# A minibinder against a Pseudovibrio gamma-glutamylcyclotransferase family protein

The starting design is a 72-residue minibinder whose three helices lie against a mostly helical face of its target, a gamma-glutamylcyclotransferase family protein from Pseudovibrio. All structures and binding outcomes here are computed, and none has been measured.

Target sequence: MAVYFAYGRMMHPDEMETKCPGAKCLGPAFMDGYRFIITSEGTHSMVQAPGKRVHGVLWDLRIAHVTVVDSAEALFRRAQDKVLLPVRCGNITRNAIVYFGKTSRTGKPHAKAWDKIVPAAEHWKFPAQYIDELKKWGL

Starting binder: QDKEIIKQFKELLDKMKKSSGDDGFFDETFYYFKKMDGEDREATLKIMRNIYEEFIEEEEEEEEEEEEEEEQ

Computed backbone of the complex, before any changes:
Amino acid sequence: MAVYFAYGRMMHPDEMETKCPGAKCLGPAFMDGYRFIITSEGTHSMVQAPGKRVHGVLWDLRIAHVTVVDSAEALFRRAQDKVLLPVRCGNITRNAIVYFGKTSRTGKPHAKAWDKIVPAAEHWKFPAQYIDELKKWGL
Amino acid sequence: QDKEIIKQFKELLDKMKKSSGDDGFFDETFYYFKKMDGEDREATLKIMRNIYEEFIEEEEEEEEEEEEEEEQ
């Protein structure tokens, strides 16, 4: 069992049920000190940014689920780092798997990398100002 | 039965490694797959095939878009 912080496409409940059936949602969560980006490769990541916050969702994964998430991250994001980091969920902090993209250069999103991010953020009722900032990446 | 599923997973994993640039994310994947129960193995193989097919479709779409831009 492993805890996973999804802050892009995998925040979407339909995407998680399709790729990781039976994964348990632990709830909306966030990481302080980071900001969301779309990289020059067209997929999501985050970078250190004092005073900023990235919102996402924590999932409790079985080993089969981690296998699938690793594969998707490798193929679609070409993720460079898989790191265990502290994530806030409610009043507690949990160590969770976090994936980072290959580059910190920013760019425009690819359609399939982007199409579910804002709908997922709305589903989880992230703060309105965070959702407004997310939407700017799709412009 | 289990041997065939494991063989098919190994073949799929090799294709994924070639397509991803082999960043090390797959180093432990085969080991963990063999530790799954049979139900999880079957489900995981099916899901990862679908992921790979989705990836190939996206690459084909990107190639078509590049050809159209060059023609313009």

Binder helix 1 meets target A74, L75 and R78, while helix 2 sets F25 and F26 around target A74. Helix 3 lays I47, I51 and F55 across target V68 and F76, flanked by salt bridges from D40 to target R62 and from E54 to target K19. Each candidate is built from and compared with the reference, the best design so far.

## S19→H, F25→Y and D40→N

This candidate is worth a look because it is predicted to impair binding. H19 loses serine's backbone hydrogen bond to target R78, and Y25 keeps target A74 and K82 but drops A79, Q80 and Y99. Neutral N40 cannot form the salt bridge to target R62. Any of these losses could matter, and the start remains the reference.

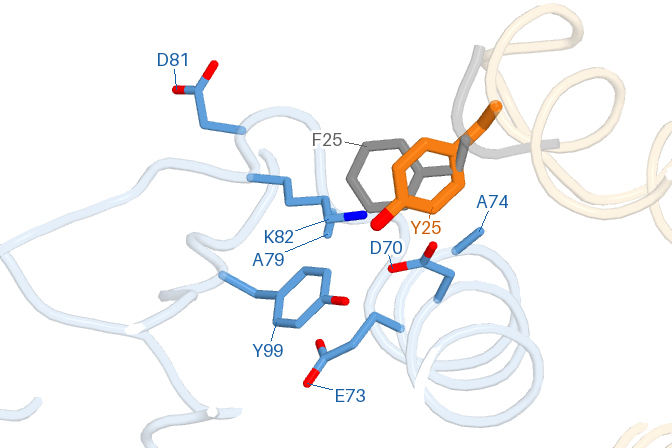
F25→Y near target A74, K82 and Y99, with the old side chain gray, the new one orange and target residues blue. Each close-up shows one of several predicted models, with close polar atoms joined by dashes; only those that persist from model to model count as bonds in the text.

## D40→N and I47→T

These mutations leave the binder's predicted hold far looser. The bridge to target R62 disappears again, and the smaller, more polar T47 keeps target K19 and V68 but loses P21. Weakening two points along helix 3 may explain the drop. Neither mutation is kept.

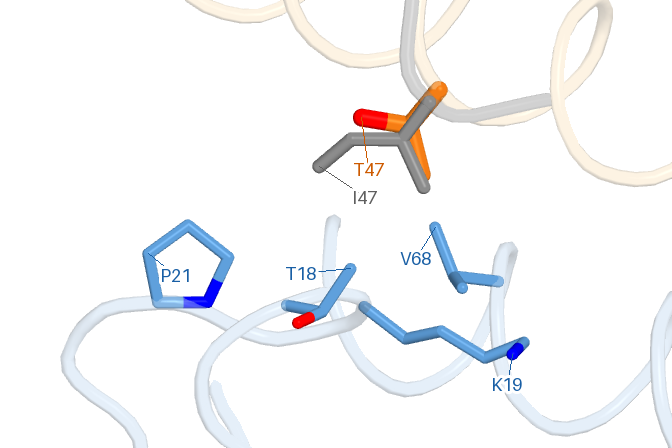
I47→T beside target K19, P21 and V68.

## T29→A and A43→M

Relative to the reference, this pair is predicted to bind better. On helix 3, methionine reaches target P21 where alanine had no stable partner. On helix 2, position 29 only grazes the target before and after, while neighboring E28 gains a salt bridge to target K82. The added nonpolar packing plausibly helps, though neither mutation is tested alone. Both enter the reference.

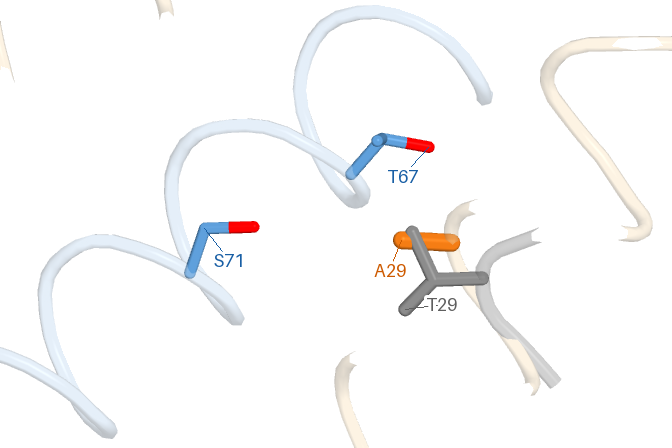
T29→A beside target T67 and S71.

## F25→R and E62→Q

Carrying these mutations, the binder is expected to attach about as firmly as before. R25 trades ring packing against target D70, A74 and Y99 for a hydrogen bond to the backbone of target Q80. Q62, on helix 3, gains a hydrogen bond to target H110. Gains and losses may cancel, and the reference stands.

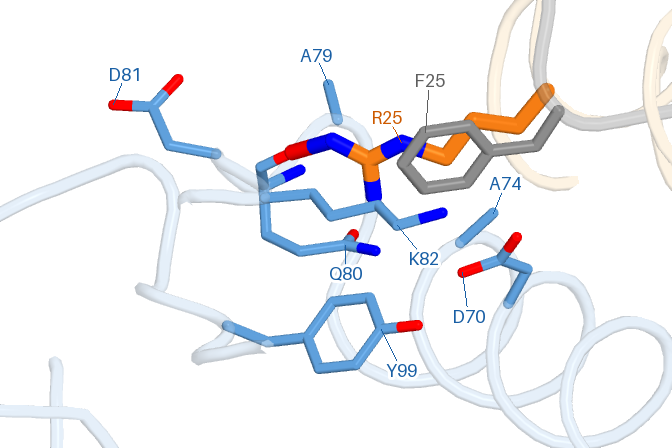
F25→R among target D70, A74, Q80 and Y99.

## Y32→L and T44→I

This variant is a weaker predicted binder than the reference and is set aside. L32 still touches target I63, and I44 rests against target A64 and V68, which threonine only brushed. Binder E28 loses its bridge to target K82, but contacts at the mutated positions do not explain the decline.

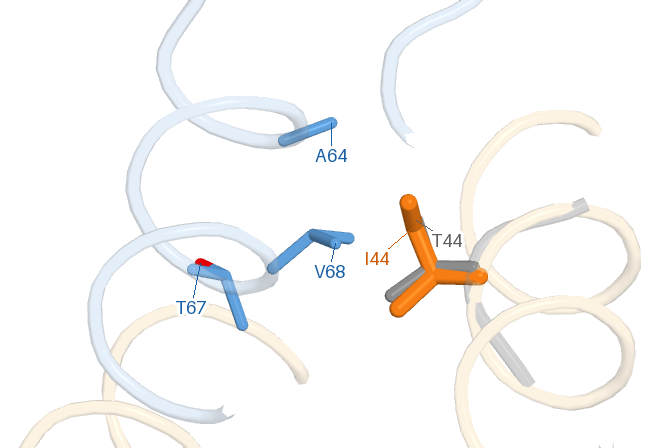
T44→I facing target A64, T67 and V68.

## I51→E and E54→W

This helix 3 pair is of interest because it impairs modelled binding. E51 takes over the salt bridge to target K19 from position 54, but leaves target F76 and sits near the like-charged target E15. W54 reaches target R9, F76 and K112, apparently too little to offset a charge in a nonpolar site. The reference is unchanged.

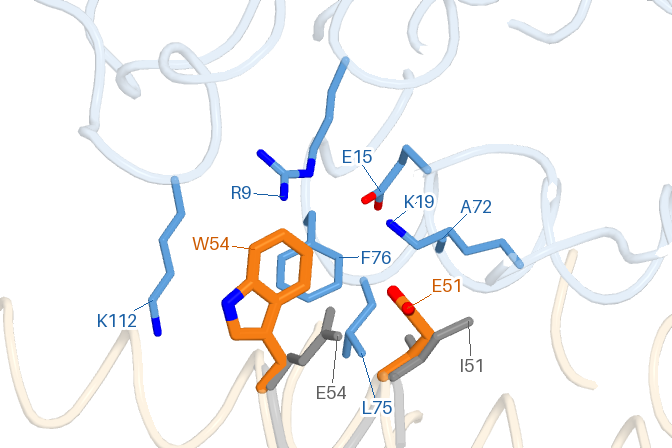
I51→E and E54→W near target R9, E15, K19 and F76.

## M48→L and F55→W

Together these leave the computed grip looser, so neither is retained. Branched L48 keeps target V68 but loses S71. W55 preserves contact with target L75 and F76 and adds a hydrogen bond to the L75 backbone. The cost could be leucine's shorter reach or tryptophan's bulk.

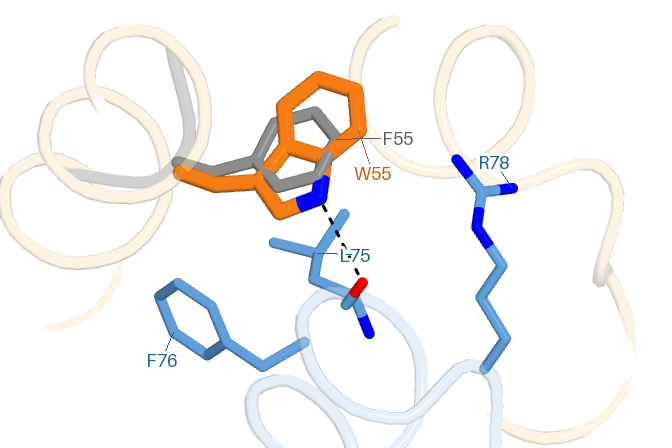
F55→W beside target L75, F76 and R78.

## A29→Y and F55→V

Against the reference, this candidate is predicted to bind far worse, and it is dropped. No reliable bound arrangement emerges, so only the old contacts offer clues. Tyrosine may not fit where A29 skims target T67 and S71, and valine removes the ring that covered target L75 and F76.

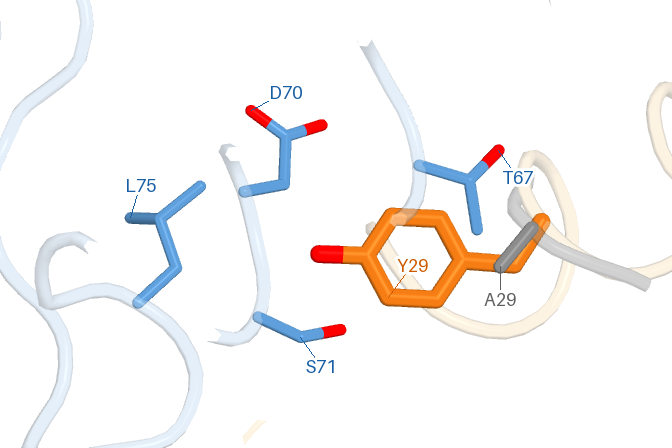
A29→Y with target T67, D70, S71 and L75.

## F55→Y and E58→K

With these mutations, the binder is predicted to attach with about equal firmness. Y55 covers target L75 and F76 as phenylalanine did, suggesting room for a hydroxyl. Position 58 shifts its contact from target K112 to F76. The reference stays.

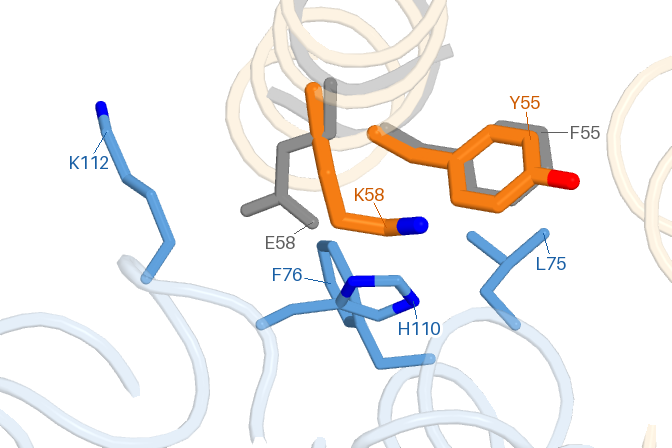
F55→Y and E58→K near target L75, F76, H110 and K112.

## T44→V and E58→M

This variant is a stronger predicted binder and becomes the reference. Valine replaces threonine's hydroxyl with a methyl group and settles against target A64 and V68. M58 leaves target K112 for F76 and H110, while binder E61 forms a salt bridge with K112. Both mutations bring nonpolar side chains to nonpolar surface, so either could contribute.

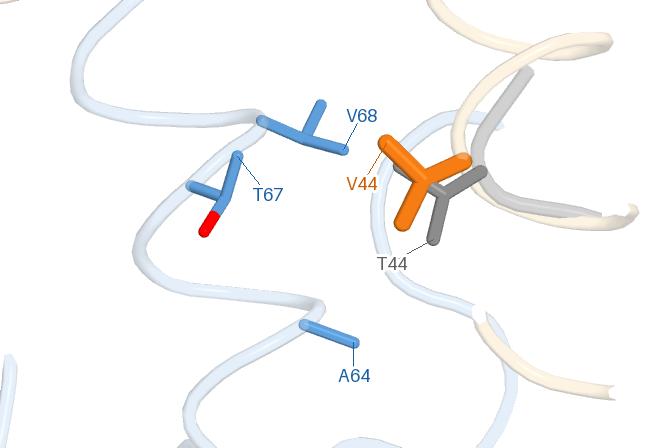
T44→V facing target A64, T67 and V68.

## F25→W, I47→F and M58→F

These three merit attention because they greatly impair predicted binding. W25 keeps most of its target partners, F47 exchanges target V68 for T18, and F58 retains target F76 and H110. Elsewhere, binder S20, E28 and I51 lose target L75, K82 and F76, respectively. The larger rings may disturb the surrounding fit, and none is adopted.

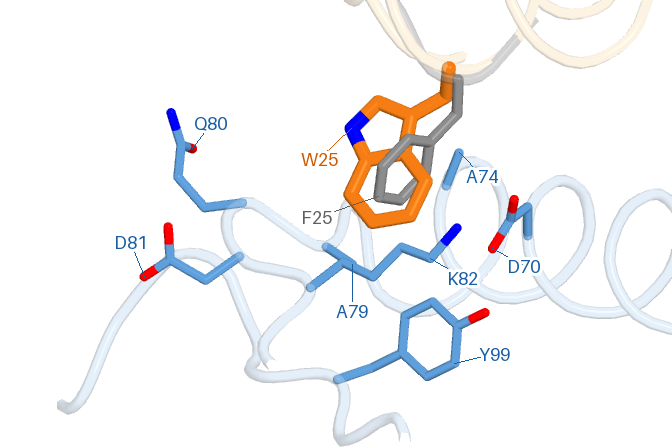
F25→W among target D70, A74, K82 and Y99.

## S19→A, F26→W and E28→S

These mutations leave the modelled hold about as it was. Position 19 still only brushes target L75, and W26 keeps target S71 and A74. S28 gives up both an attraction to target K82 and a repulsion from target D70, which may balance. The reference does not change.

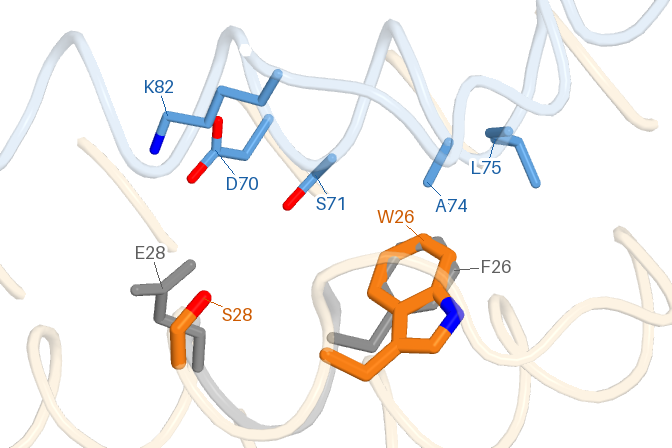
F26→W and E28→S near target D70, S71, A74 and K82.

## F26→I and V44→Y

Compared with the reference, this pair is expected to bind far worse, and it is discarded. I26 loses target S71 and A74. Y44 hydrogen-bonds to target T67 but leaves A64, and binder F25 loses target A79, K82 and Y99. Removing one ring and inserting another elsewhere may shift how the helices sit.

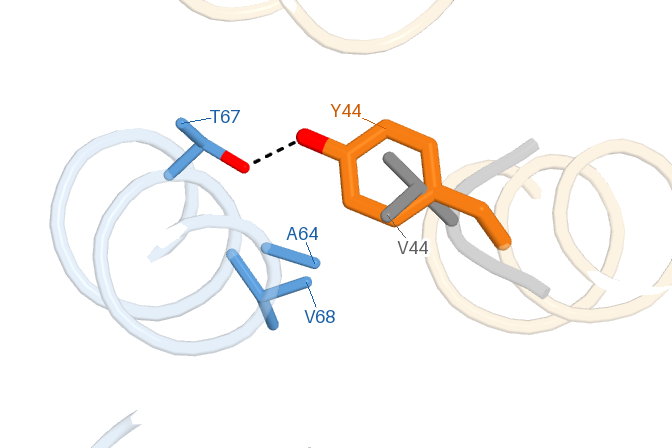
V44→Y facing target A64, T67 and V68.

## S20→I, M48→H and I51→L

Carrying all three, the binder is predicted to attach more firmly. On helix 1, I20 extends serine's contact with target L75 to A74 and R78. H48 keeps target V68, adds T67 and hydrogen-bonds to S71. L51 trades target F76 for S71 and A72. Fuller coverage of this target helix is a likely reason, and the three join the reference together.

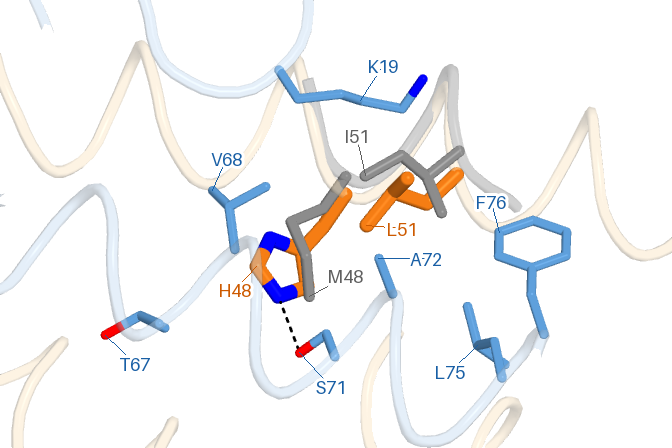
I51→L and M48→H along target T67, V68, S71 and A72.

## I20→K and E28→Q

This variant is a far weaker binder in the prediction, with no dependable placement on the target. Lysine puts a charge where isoleucine lay against target A74, L75 and positively charged R78, and glutamine cannot keep the salt bridge to target K82. Since an earlier candidate tolerated losing E28, K20 is the likelier cause. Neither is kept.

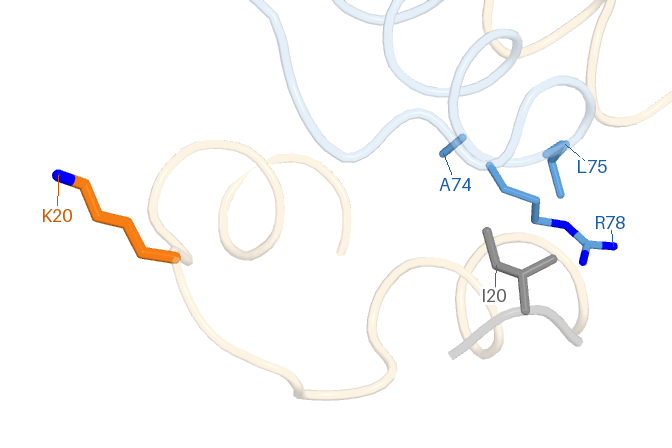
I20→K laid onto the earlier design's pose, beside target A74, L75 and R78.

## I47→A, N50→I and Y52→F

This helix 3 set is notable because it hardly moves predicted binding. A47 loses target P21, while I50 and F52 only skim the surface. Binder M43 gains target A64 and H65, and binder V44 regains target V68, perhaps compensating. The reference stands.

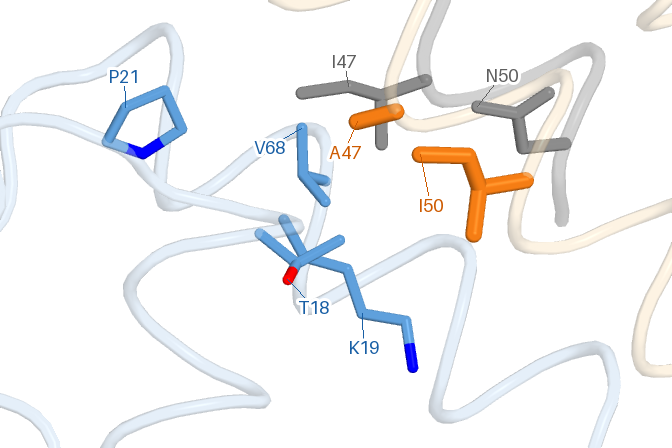
I47→A and N50→I near target T18, K19, P21 and V68.

## I20→Y, F25→L and M43→R

These leave the predicted hold much looser and are not carried forward. No trustworthy complex is obtained. Tyrosine may crowd target L75, leucine removes the ring beside target Y99, and arginine brings charge to target P21, but their effects cannot be separated.

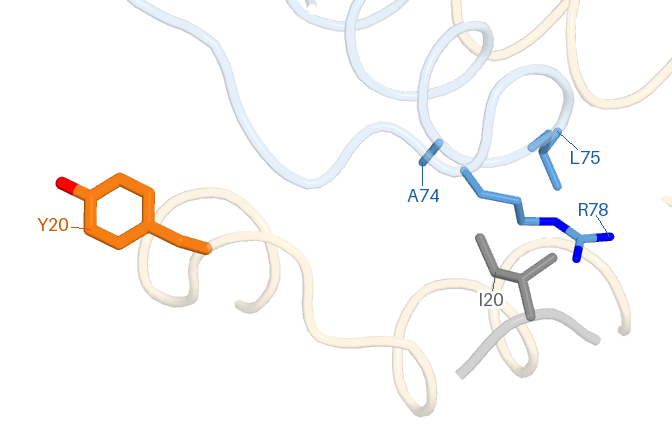
I20→Y overlaid on the earlier design's pose, near target A74, L75 and R78.

## I20→V, F26→L and I47→A

Relative to the reference, this candidate is computed to bind far worse, and its position on the target is uncertain. A47 was tolerated in another combination, so trimming binder positions 20 and 26, which both cover target A74 and L75, may be the larger cost. The reference is retained.

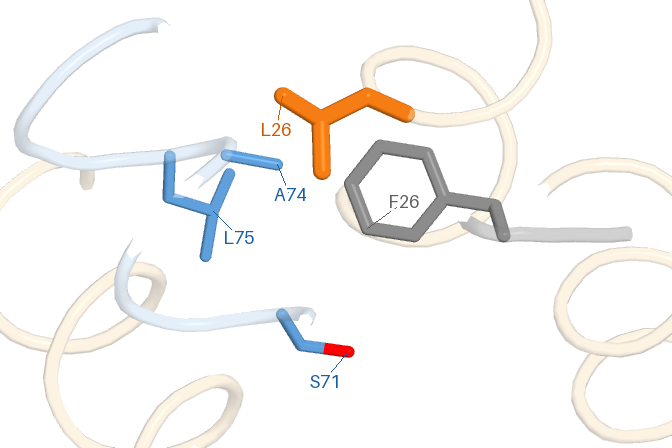
F26→L placed on the earlier design's pose, beside target S71, A74 and L75.

## K7→R and Y32→E

With this pair, the binder is expected to attach about as firmly as the reference. Position 7, on helix 1, has no lasting target contact in either form. E32 still touches target I63, suggesting that this contact needs no ring. Neither mutation is adopted.

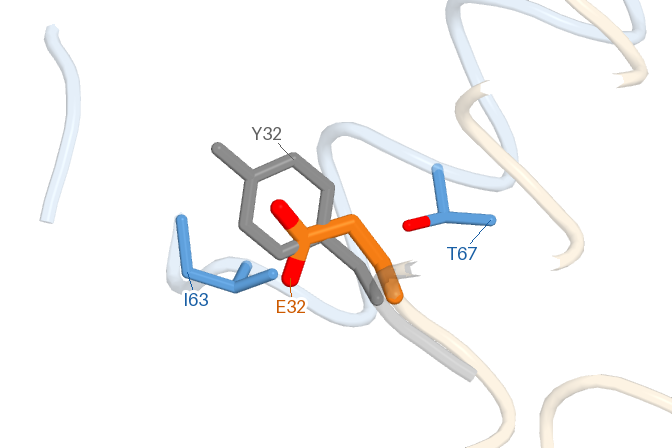
Y32→E beside target I63 and T67.

## The resulting design

The best design carries S20→I, T29→A, A43→M, T44→V, M48→H, I51→L and E58→M. It is predicted to bind far better than the start, with a confidently modelled interface.

Final sequence: QDKEIIKQFKELLDKMKKSIGDDGFFDEAFYYFKKMDGEDREMVLKIHRNLYEEFIEMEEEEEEEEEEEEEQ

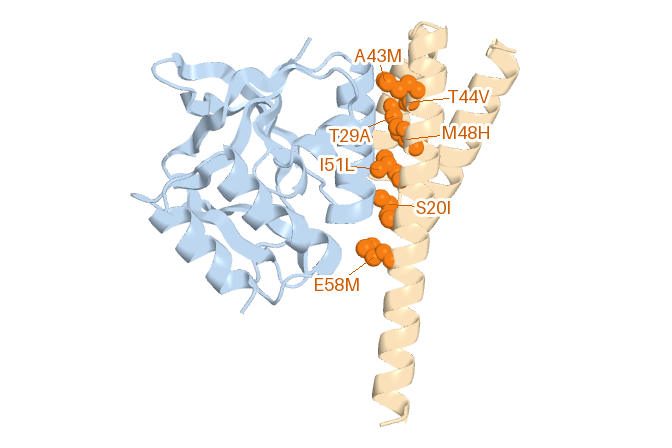
The whole final complex, with the target pale blue, the binder pale orange and side chains that differ from the start as orange spheres.

## What this target wants from a binder

The predictions favor closely fitted, mostly nonpolar coverage of the target from A64 to F76. Binder I20 and F26 cover target A74 and L75, L51 meets target A72, and F55 and M58 cover target F76. Binder F25 reaches target Y99, while M43 and I47 meet target P21. Positions 26 and 55 appear to suit rings, with phenylalanine or tyrosine preferred at 55. Small side chains seem best at 29 and 44, where alanine and valine are favored.

The favored polar contacts pair binder H48 with target S71, D40 with target R62, and E54 with target K19. Binder positions 7, 28 and 32 look more permissive.

The predictions argue against charge at 20 or 51, bulk at 29 or 44, neutralizing D40, and enlarging or trimming several central nonpolar side chains at once. Every candidate combines mutations, so these preferences for single positions remain inferences.